The target is an acyl carrier protein from Bacteroidota, a member of the family of small proteins that carry growing acyl chains between enzymes. The site is a mostly helical surface with an adjoining loop, and the binder is a nanobody.

Target sequence: MNNSEKLLNVFSNALGIRKDKVNDQLAYQTFPQWDSISHMVLITELEDAFEIQLNDKDVLQMDTYSNVKSQLQKYNISFD

Starting nanobody sequence: EVQLVESGGGLVQPGGSLRLSCAASGFSISDVKRIGWVRRAPGKGEELVAYIMKPGTRTDYADSVKGRFTISADISKNTAYLQMNSLRVEDTAVYYCAKLVKWGGSIGIHWGQGTLVTVSS

This is the structural model for those sequences.
Amino acid sequence: MNNSEKLLNVFSNALGIRKDKVNDQLAYQTFPQWDSISHMVLITELEDAFEIQLNDKDVLQMDTYSNVKSQLQKYNISFD
Amino acid sequence: EVQLVESGGGLVQPGGSLRLSCAASGFSISDVKRIGWVRRAPGKGEELVAYIMKPGTRTDYADSVKGRFTISADISKNTAYLQMNSLRVEDTAVYYCAKLVKWGGSIGIHWGQGTLVTVSS
């Protein structure tokens, strides 16, 4: 499973939405399914799926789907 | 058998304090991904109040409770706590202890049965 597919799975599971609903317009607390509870699940799913520990500064920047990808690149996780 | 049992709820006046306990059994709280508190006010949805990543690490709070509530854990008692100070009427809710653990290849949430907190004069 490539990193892009893995990330779609993470978002789908954490937010409880279909993969085809995961796109660059998803934003924390703007998209109803991305609330404080699902955000905590999302961060936990990211750390588990990519085998990393996210620091506080990077987590604060994870407020959109695009920004999650950007922060993960700091951890040597690339997307096509 | 995995259980989370909340206690410490009750009736308190505005400005008062309560300390909630979440006694864990069937697992060690040092082994969970995250443990924390969610509340549900009458007629409202669920709100994440506070959580701790593995005891002794990072904590986080809802903006509505920052500076008033403190989450902690005591590994030797296998218990998590929520110290609630400067309570307000809007803090009235059923408070649930919740943990996040890996199950079946994904992260799941396990909930306690809740303890009622009523803030009223």
């Amino acid at each position: 499973m490539n990193n892009s597919e893995k990330l779609l799975n993470v978002f789908s599971n954490a937010l409880g939405i279909r993969k085809d609903k995961v796109n660059d317009q998803l934003a924390y607390q703007t998209f109803p399914q991305w609330d404080s509870i699902s955000h905590m699940v999302l961060i936990t799913e990211l750390e588990d799926a990519f085998e990393i520990q996210l620091n506080d500064k990077d987590v604060l920047q994870m407020d959109t789907y695009s920004n999650v990808k950007s922060q993960l690149q700091k951890y040597n996780i690339s997307f096509d | 058998e995995v259980q989370l049992v909340e206690s410490g709820g009750g009736l308190v006046q505005p400005g008062g304090s309560l300390r909630l306990s979440c006694a864990a059994s069937g697992f060690s709280i040092s082994d969970v991904k995250r443990i924390g508190w969610v509340r549900r006010a009458p007629g409202k949805g669920e709100e994440l109040v506070a959580y701790i990543m593995k005891p002794g690490t990072r904590t986080d709070y809802a903006d509505s409770v920052k500076g008033r509530f403190t989450i902690s854990a005591d590994i030797s008692k296998n218990t998590a706590y929520l110290q609630m100070n400067s309570l307000r009427v809007e803090d009235t809710a059923v408070y649930y202890c919740a943990k996040l653990v890996k199950w079946g290849g994904s992260i799941g949430i396990h909930w306690g049965q809740g303890t009622l907190v009523t803030v009223s004069s």

All structures and binding outcomes here are computed predictions, and none has been measured. Residues are numbered sequentially along each chain, not by an antibody scheme. Mutations are always in the binder, and each design is made from and compared with the best design so far.

## Design 1

In CDR2, Tyr51 rests against the target's Met40, and Arg58 forms a salt bridge with the target's Asp56. What is the expected binding outcome of Tyr51 to Ile with Arg58 to Asn?

Binding is predicted to diminish. The variant cannot be placed reliably on the target, so its contacts are unknown. Losing the charge opposite Asp56 is a plausible cause, though either mutation could contribute.

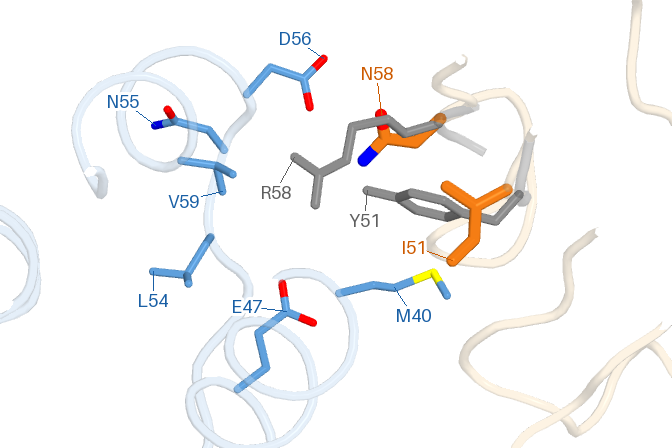
Arg58 to Asn and Tyr51 to Ile are overlaid on the earlier pose near the target's Met40 and Asp56, with old side chains gray, new ones orange and target residues blue. Only one of the repeated predictions is pictured each time, with dashes for its possible hydrogen bonds; a bond that most other predictions lack is treated as absent in the text.

## Design 2

Lys33 in CDR1 has no steady contact, while Ile107 in CDR3 lies against the target's Val41, Thr44 and Glu45, with a backbone hydrogen bond to Glu45. Would Lys33 to Leu with Ile107 to Tyr be expected to raise or lower binding?

Lower it, the prediction suggests. No dependable pose emerges. Tyrosine may be too bulky for this spot on the helix, but its effect cannot be separated from that of losing the lysine.

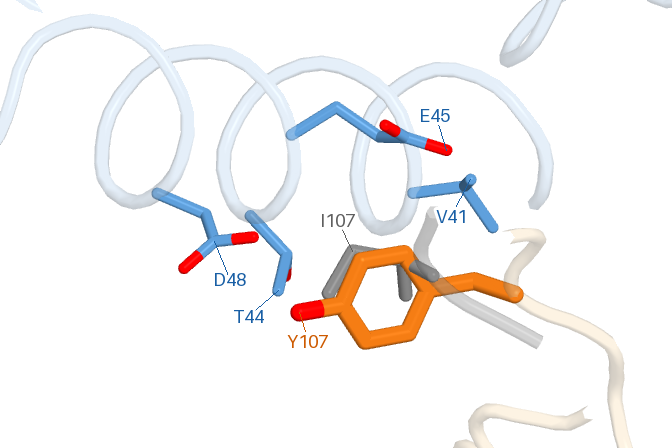
Ile107 to Tyr is shown beside the target's Val41, Thr44, Glu45 and Asp48.

## Design 3

Next to the unengaged Lys33, the binder's Arg34 touches the target's Met40 and pairs with its Glu47. What is the expected affinity change for Lys33 to Arg with Arg34 to Asn?

A decrease is predicted, and the binding geometry is uncertain. Short, neutral asparagine cannot keep the salt bridge, and an arginine one position away apparently fails to compensate.

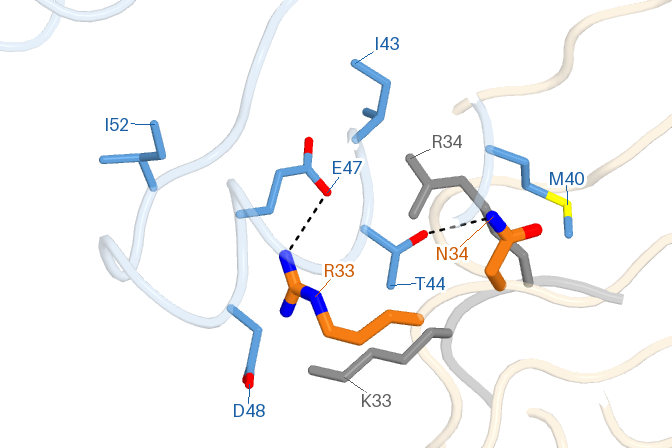
Arg34 to Asn and Lys33 to Arg appear with the target's Met40, Thr44, Glu47 and Asp48.

## Design 4

Arg58 pairs with the target's Asp56, and Ile109 in CDR3 contacts the target's Val41. How would you describe the impact of Arg58 to Val with Ile109 to Tyr on binding?

Strongly negative, by prediction, with no trustworthy pose to inspect. Both designs that remove Arg58 fare poorly, which suggests its salt bridge matters, although crowding by the new tyrosine could add to the loss.

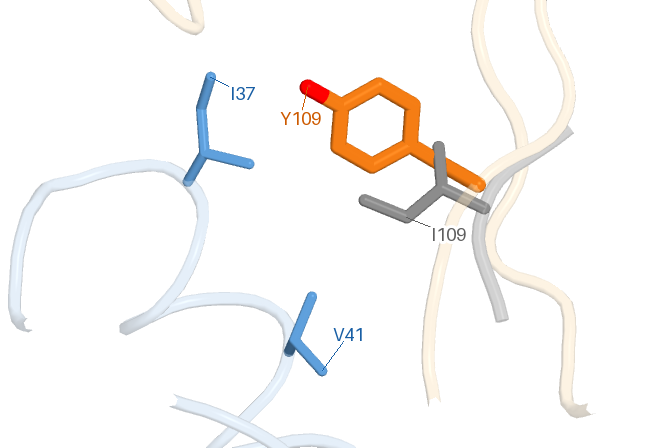
Ile109 to Tyr is overlaid on the earlier pose near the target's Ile37 and Val41.

## Design 5

Ile107 sits against the target's Val41, Thr44 and Glu45. What binding outcome is expected from Ile107 to Ser alone?

Predicted binding weakens, and the nanobody has no well-defined placement. Serine could still offer a backbone hydrogen bond, so the likely loss is the nonpolar packing of isoleucine's side chain.

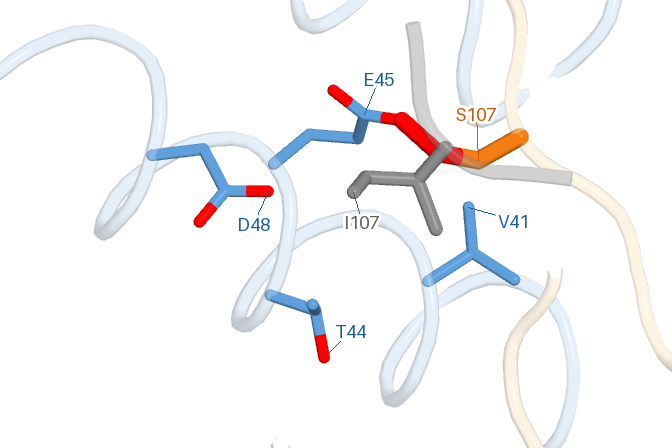
Ile107 to Ser is shown with the target's Val41, Thr44, Glu45 and Asp48.

## Design 6

Lys102 in CDR3 lies against the target's Asp48 in a salt bridge. Would Lys102 to Arg be expected to raise or lower binding?

Neither, as predicted binding is about the same, and the starting sequence remains the best design so far. Arginine bridges to both Glu45 and Asp48 on the target but loses the packing. A positive charge of either kind may be enough here.

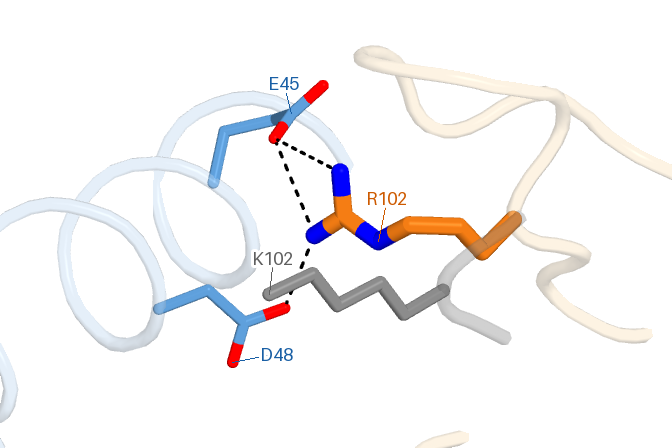
Lys102 to Arg appears beside the target's Glu45 and Asp48.

## Design 7

Met53 in CDR2 has no steady partner, and Ser106 in CDR3 only grazes the target's Asn13 and Glu45. What affinity change is expected for Met53 to Arg with Ser106 to Arg?

An increase is predicted, and both mutations are carried forward. Arg53 forms salt bridges with the target's Glu47 and Asp56 and a hydrogen bond to its Leu54 backbone. Arg106 settles against the target's Asn13, while the binder's Arg34 loses its packing on Met40. Long, positive side chains plausibly suit this acidic surface, though neither mutation can take sole credit.

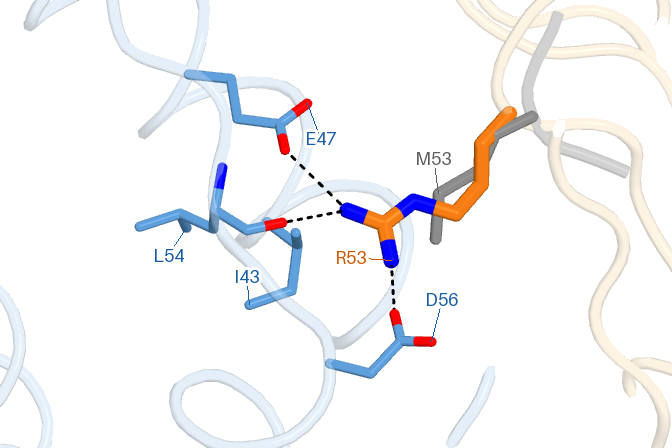
Met53 to Arg is shown among the target's Ile43, Glu47, Leu54 and Asp56.

## Design 8

Lys33 now touches the target's Thr44 and pairs with its Asp48, while Arg53 engages the target's Glu47, Leu54 and Asp56. How would Lys33 to His with Arg53 to Phe affect binding?

The predicted impact is negative. Without a reliable pose the cause is uncertain, but phenylalanine and a mostly neutral histidine are unlikely to replace the salt bridges.

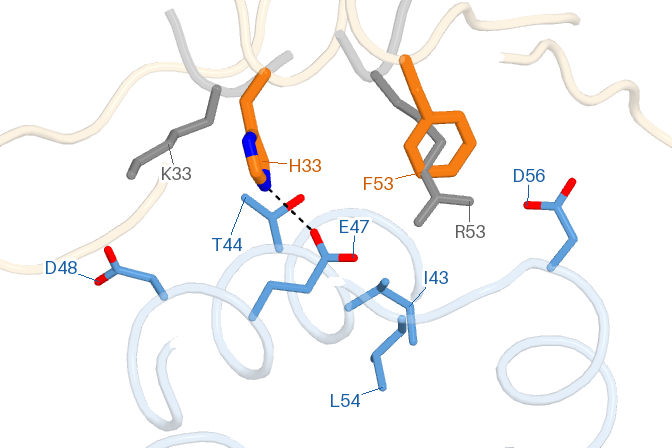
Arg53 to Phe and Lys33 to His appear with the target's Thr44, Glu47, Asp48 and Asp56.

## Design 9

Tyr51 leans on the target's Met40. What is the expected binding outcome of Tyr51 to Glu?

Modelled binding diminishes. Glu51 only brushes Met40, and the binder's Arg34 trades its salt bridge to the target's Glu47 for packing on Met40 and Ile43 and a hydrogen bond to Thr44. The binder's Lys33 also stops packing on Thr44. In this sequence, the lost contacts seem to outweigh the new ones.

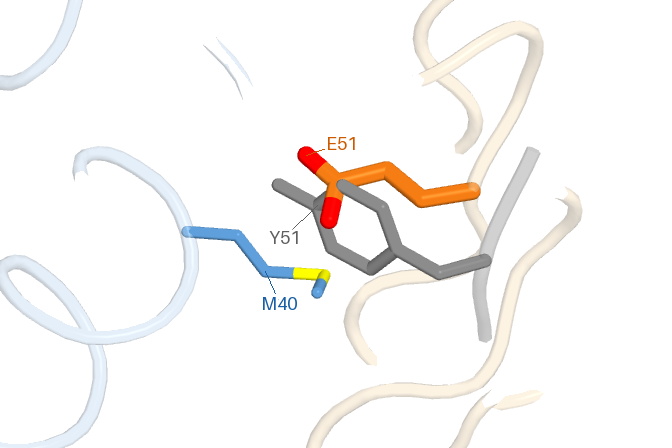
Tyr51 to Glu is shown beside the target's Met40.

## Design 10

Gly108 in CDR3 makes no lasting contact with the target. Relative to the best design so far, would Gly108 to Val be expected to raise or lower binding?

It raises predicted binding, and the mutation is kept. Val108 has no steady contact either, but the binder's Arg34 gains a hydrogen bond to the target's Thr44. Valine allows fewer backbone shapes than glycine and may steady the loop, though the contacts do not establish this.

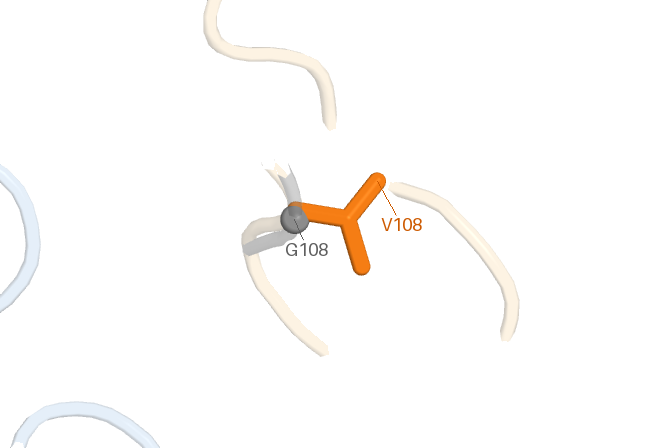
Gly108 to Val is shown with no target residue close enough to draw.

## Design 11

Arg53 engages the target's Glu47, Leu54 and Asp56, while Leu100 in CDR3 covers the target's Met40, Val41 and Thr44. What is the expected affinity change for Arg53 to Tyr with Leu100 to Ile?

A large decrease is predicted. Tyr53 hardly reaches Asp56, Ile100 misses Val41, and the binder's Trp111 comes off the target's Ile37. A new hydrogen bond from the binder's Arg58 to the Leu54 backbone apparently cannot offset the combined loss of charge pairing and nonpolar fit.

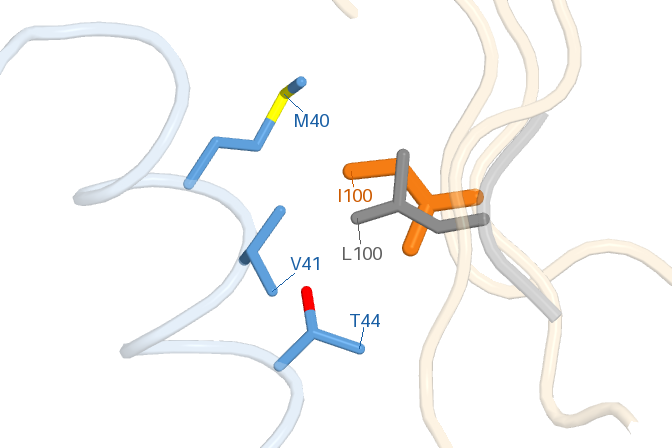
Leu100 to Ile appears with the target's Met40, Val41 and Thr44.

## Design 12

With Val108 in the binder, Tyr51 still rests on the target's Met40. How would you describe the impact of Tyr51 to Glu here?

Negative, according to the prediction. Glu51 makes only glancing contact with Met40, and the binder's Arg34 gains packing on the target's Ile43. Poorer coverage of the methionine may account for the loss.

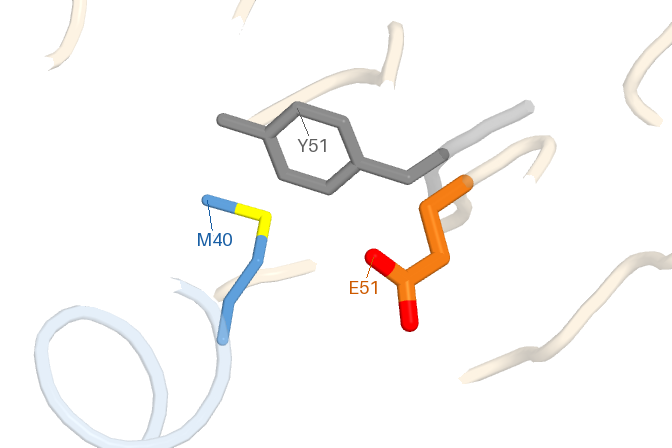
Tyr51 to Glu appears next to the target's Met40.

## Design 13

Tyr51 contacts the target's Met40, and Lys102 pairs with the target's Asp48. What binding outcome is expected from Tyr51 to Phe with Lys102 to Arg?

Predicted binding is essentially unchanged, and neither mutation is kept. Arg102 bridges to the target's Glu45 and Asp48, Phe51 just skims Met40, and the binder's Leu48 loses a backbone hydrogen bond to the target's Ser36. Gains and losses may cancel, or each may matter little.

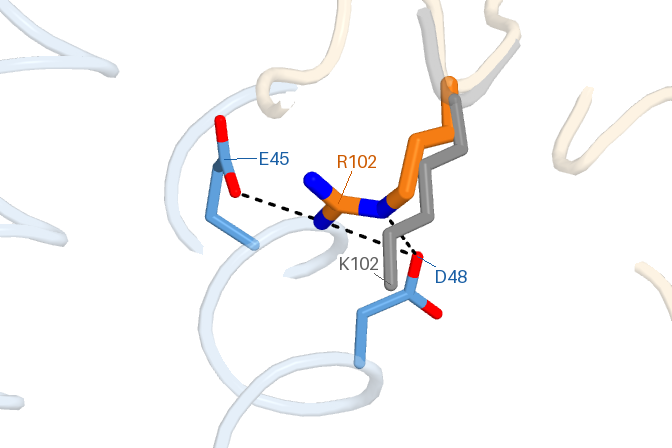
Lys102 to Arg is shown with the target's Glu45 and Asp48.

## Design 14

Neither Lys54 in CDR2 nor Trp103 in CDR3 touches the target consistently. Would Lys54 to Ile with Trp103 to Glu be expected to raise or lower binding?

Raise it, the prediction says, and both are carried forward. Neither new residue has a steady contact. The binder's Arg58 gains a hydrogen bond to the target's Leu54 backbone, while its Arg53 loses the bridge to Asp56 and its Ile109 loses packing on Val41. These shifts do not readily explain the gain.

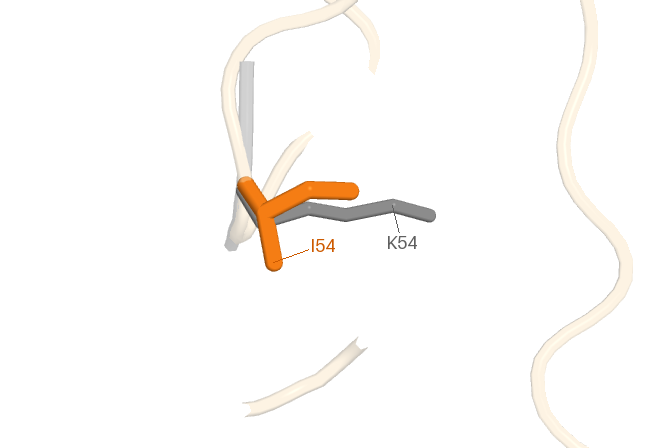
Lys54 to Ile is shown with no target residue near enough to include.

## Design 15

Arg106 lies against the target's Asn13 and hydrogen bonds to its backbone, while Ile109 now grazes the target's Ile37 and Met40. What affinity change is expected for Arg106 to Asp with Ile109 to Leu?

Computed affinity decreases. Asp106 puts a negative charge near the target's Glu45, and Leu109 scarcely meets Ile37. The binder's Ile107 loses its Val41 packing and its hydrogen bond to Glu45. Repulsion may displace the loop, though the leucine could also contribute.

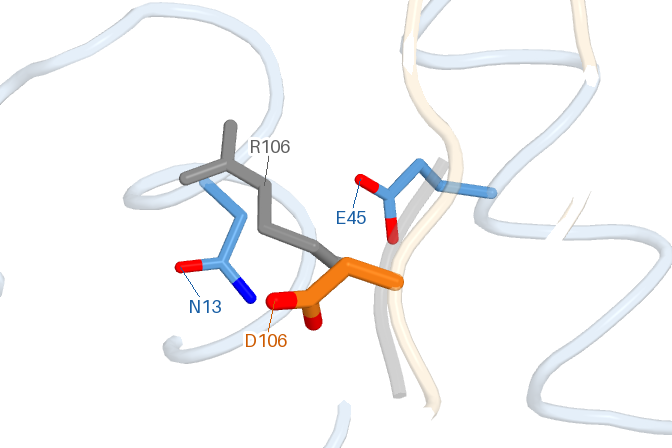
Arg106 to Asp appears near the target's Asn13 and Glu45.

## Design 16

Arg106 meets the target's Asn13 through both packing and a hydrogen bond. How would you describe the impact of Arg106 to Lys on binding?

Negligible, by prediction, so arginine stays. Lysine keeps the packing without the hydrogen bond, and the binder's Arg58 loses its bridge to the target's Asp56. A long, positive side chain at 106 seems to matter more than that hydrogen bond.

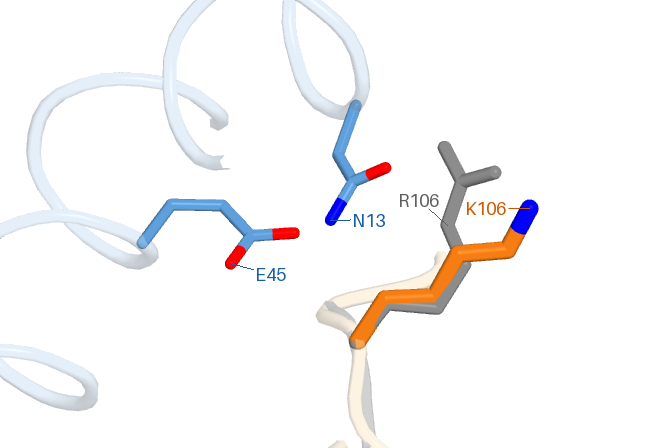
Arg106 to Lys is shown near the target's Asn13 and Glu45.

## Design 17

Arg106 reaches from CDR3 to the target's Asn13. What is the expected binding outcome of Arg106 to Gly?

Binding is predicted to diminish. Glycine loses Asn13 and only brushes the target's Glu45. The missing side chain is the likely cause, perhaps along with a more flexible loop.

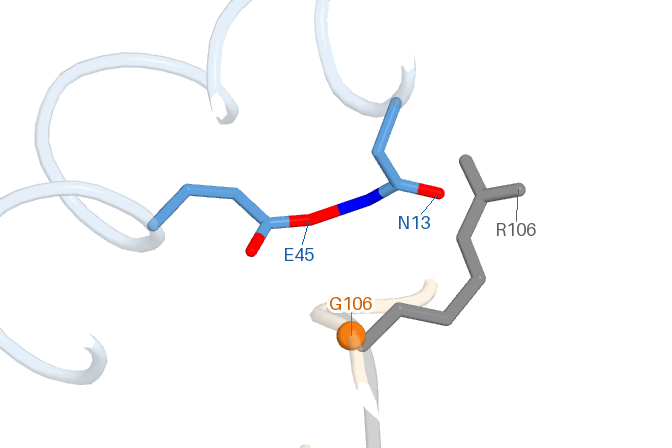
Arg106 to Gly appears with the target's Asn13 and Glu45.

## Design 18

The binder now carries Ile54 and Glu103, and Tyr51 lies against the target's Met40. Would Tyr51 to Glu be expected to raise or lower binding here?

It raises predicted binding, and the mutation is kept. This time Glu51 holds its packing on Met40, presumably through the nonpolar part of its side chain. Only positions 54 and 103 differ from design 12, suggesting that they change how glutamate fits. The contacts do not show why it surpasses tyrosine.

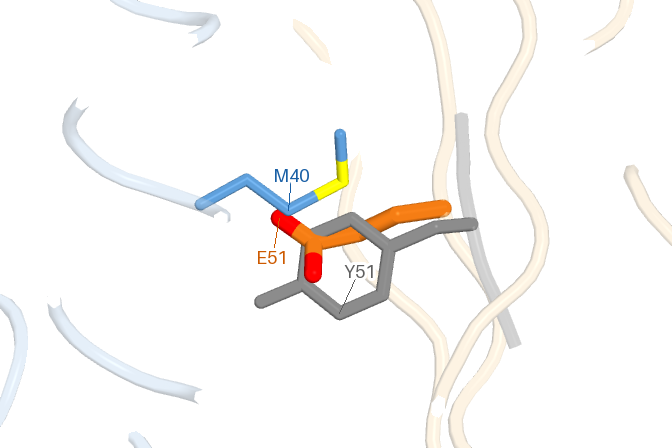
Tyr51 to Glu is shown with the target's Met40.

## Design 19

Arg53 now only grazes the target's Glu47 and Leu54, while Leu100 covers the target's Met40, Val41 and Thr44. What is the expected affinity change for Arg53 to Tyr with Leu100 to Ala?

A large decrease is predicted. Ala100 keeps only Thr44, on which the binder's Lys33 stops packing. The binder's Tyr53 and Arg58 settle against the target's Asp56, and its Ile109 against Met40. Lost nonpolar coverage is a likely cause, but as in design 11 it cannot be separated from the removal of Arg53.

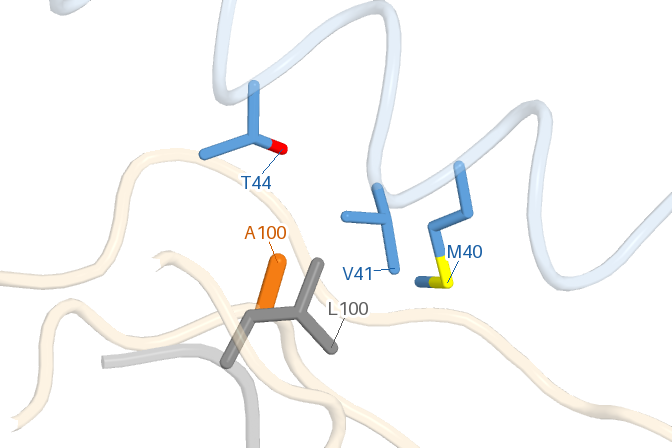
Leu100 to Ala appears beside the target's Met40, Val41 and Thr44.

## What the predictions favor

Design 18 is the best overall, with far better predicted binding than the start. It carries Tyr51 to Glu, Met53 to Arg, Lys54 to Ile, Trp103 to Glu, Ser106 to Arg and Gly108 to Val.

Its sequence is: EVQLVESGGGLVQPGGSLRLSCAASGFSISDVKRIGWVRRAPGKGEELVAEIRIPGTRTDYADSVKGRFTISADISKNTAYLQMNSLRVEDTAVYYCAKLVKEGGRIVIHWGQGTLVTVSS

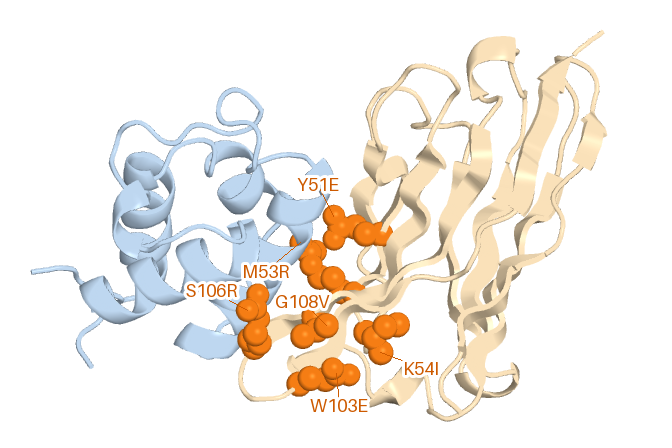
The final complex has the target in pale blue and the binder in pale orange, with side chains that differ from the start as orange spheres.

The predictions favor a closely fitted nonpolar center. The binder's Leu100, Ile107 and Ile109 cover the helix around the target's Val41. In the framework, Val38, Glu46 and Trp111 meet the target's Ile37, and Leu48 meets its Ser36 and Met40, though no mutation tests these framework positions.

Around that center, they favor long, positive side chains: binder Lys33 and Lys102 at target Asp48, binder Arg34 at target Glu47, binder Arg58 at target Asp56, and binder Arg106 at target Asn13. Lysine and arginine serve about equally at 102 and 106. Arg53 appears worth keeping despite its faint final contacts, although it is never changed alone. Valine is preferred to glycine at 108, and glutamate at 51 is favored only once Ile54 and Glu103 are present.

The predictions disfavor serine at 107 and glycine at 106. Paired mutations also argue, less directly, against removing the positive charges, reshaping Leu100, putting tyrosine at 107 or 109, or placing an acid at 106 beside the target's Glu45.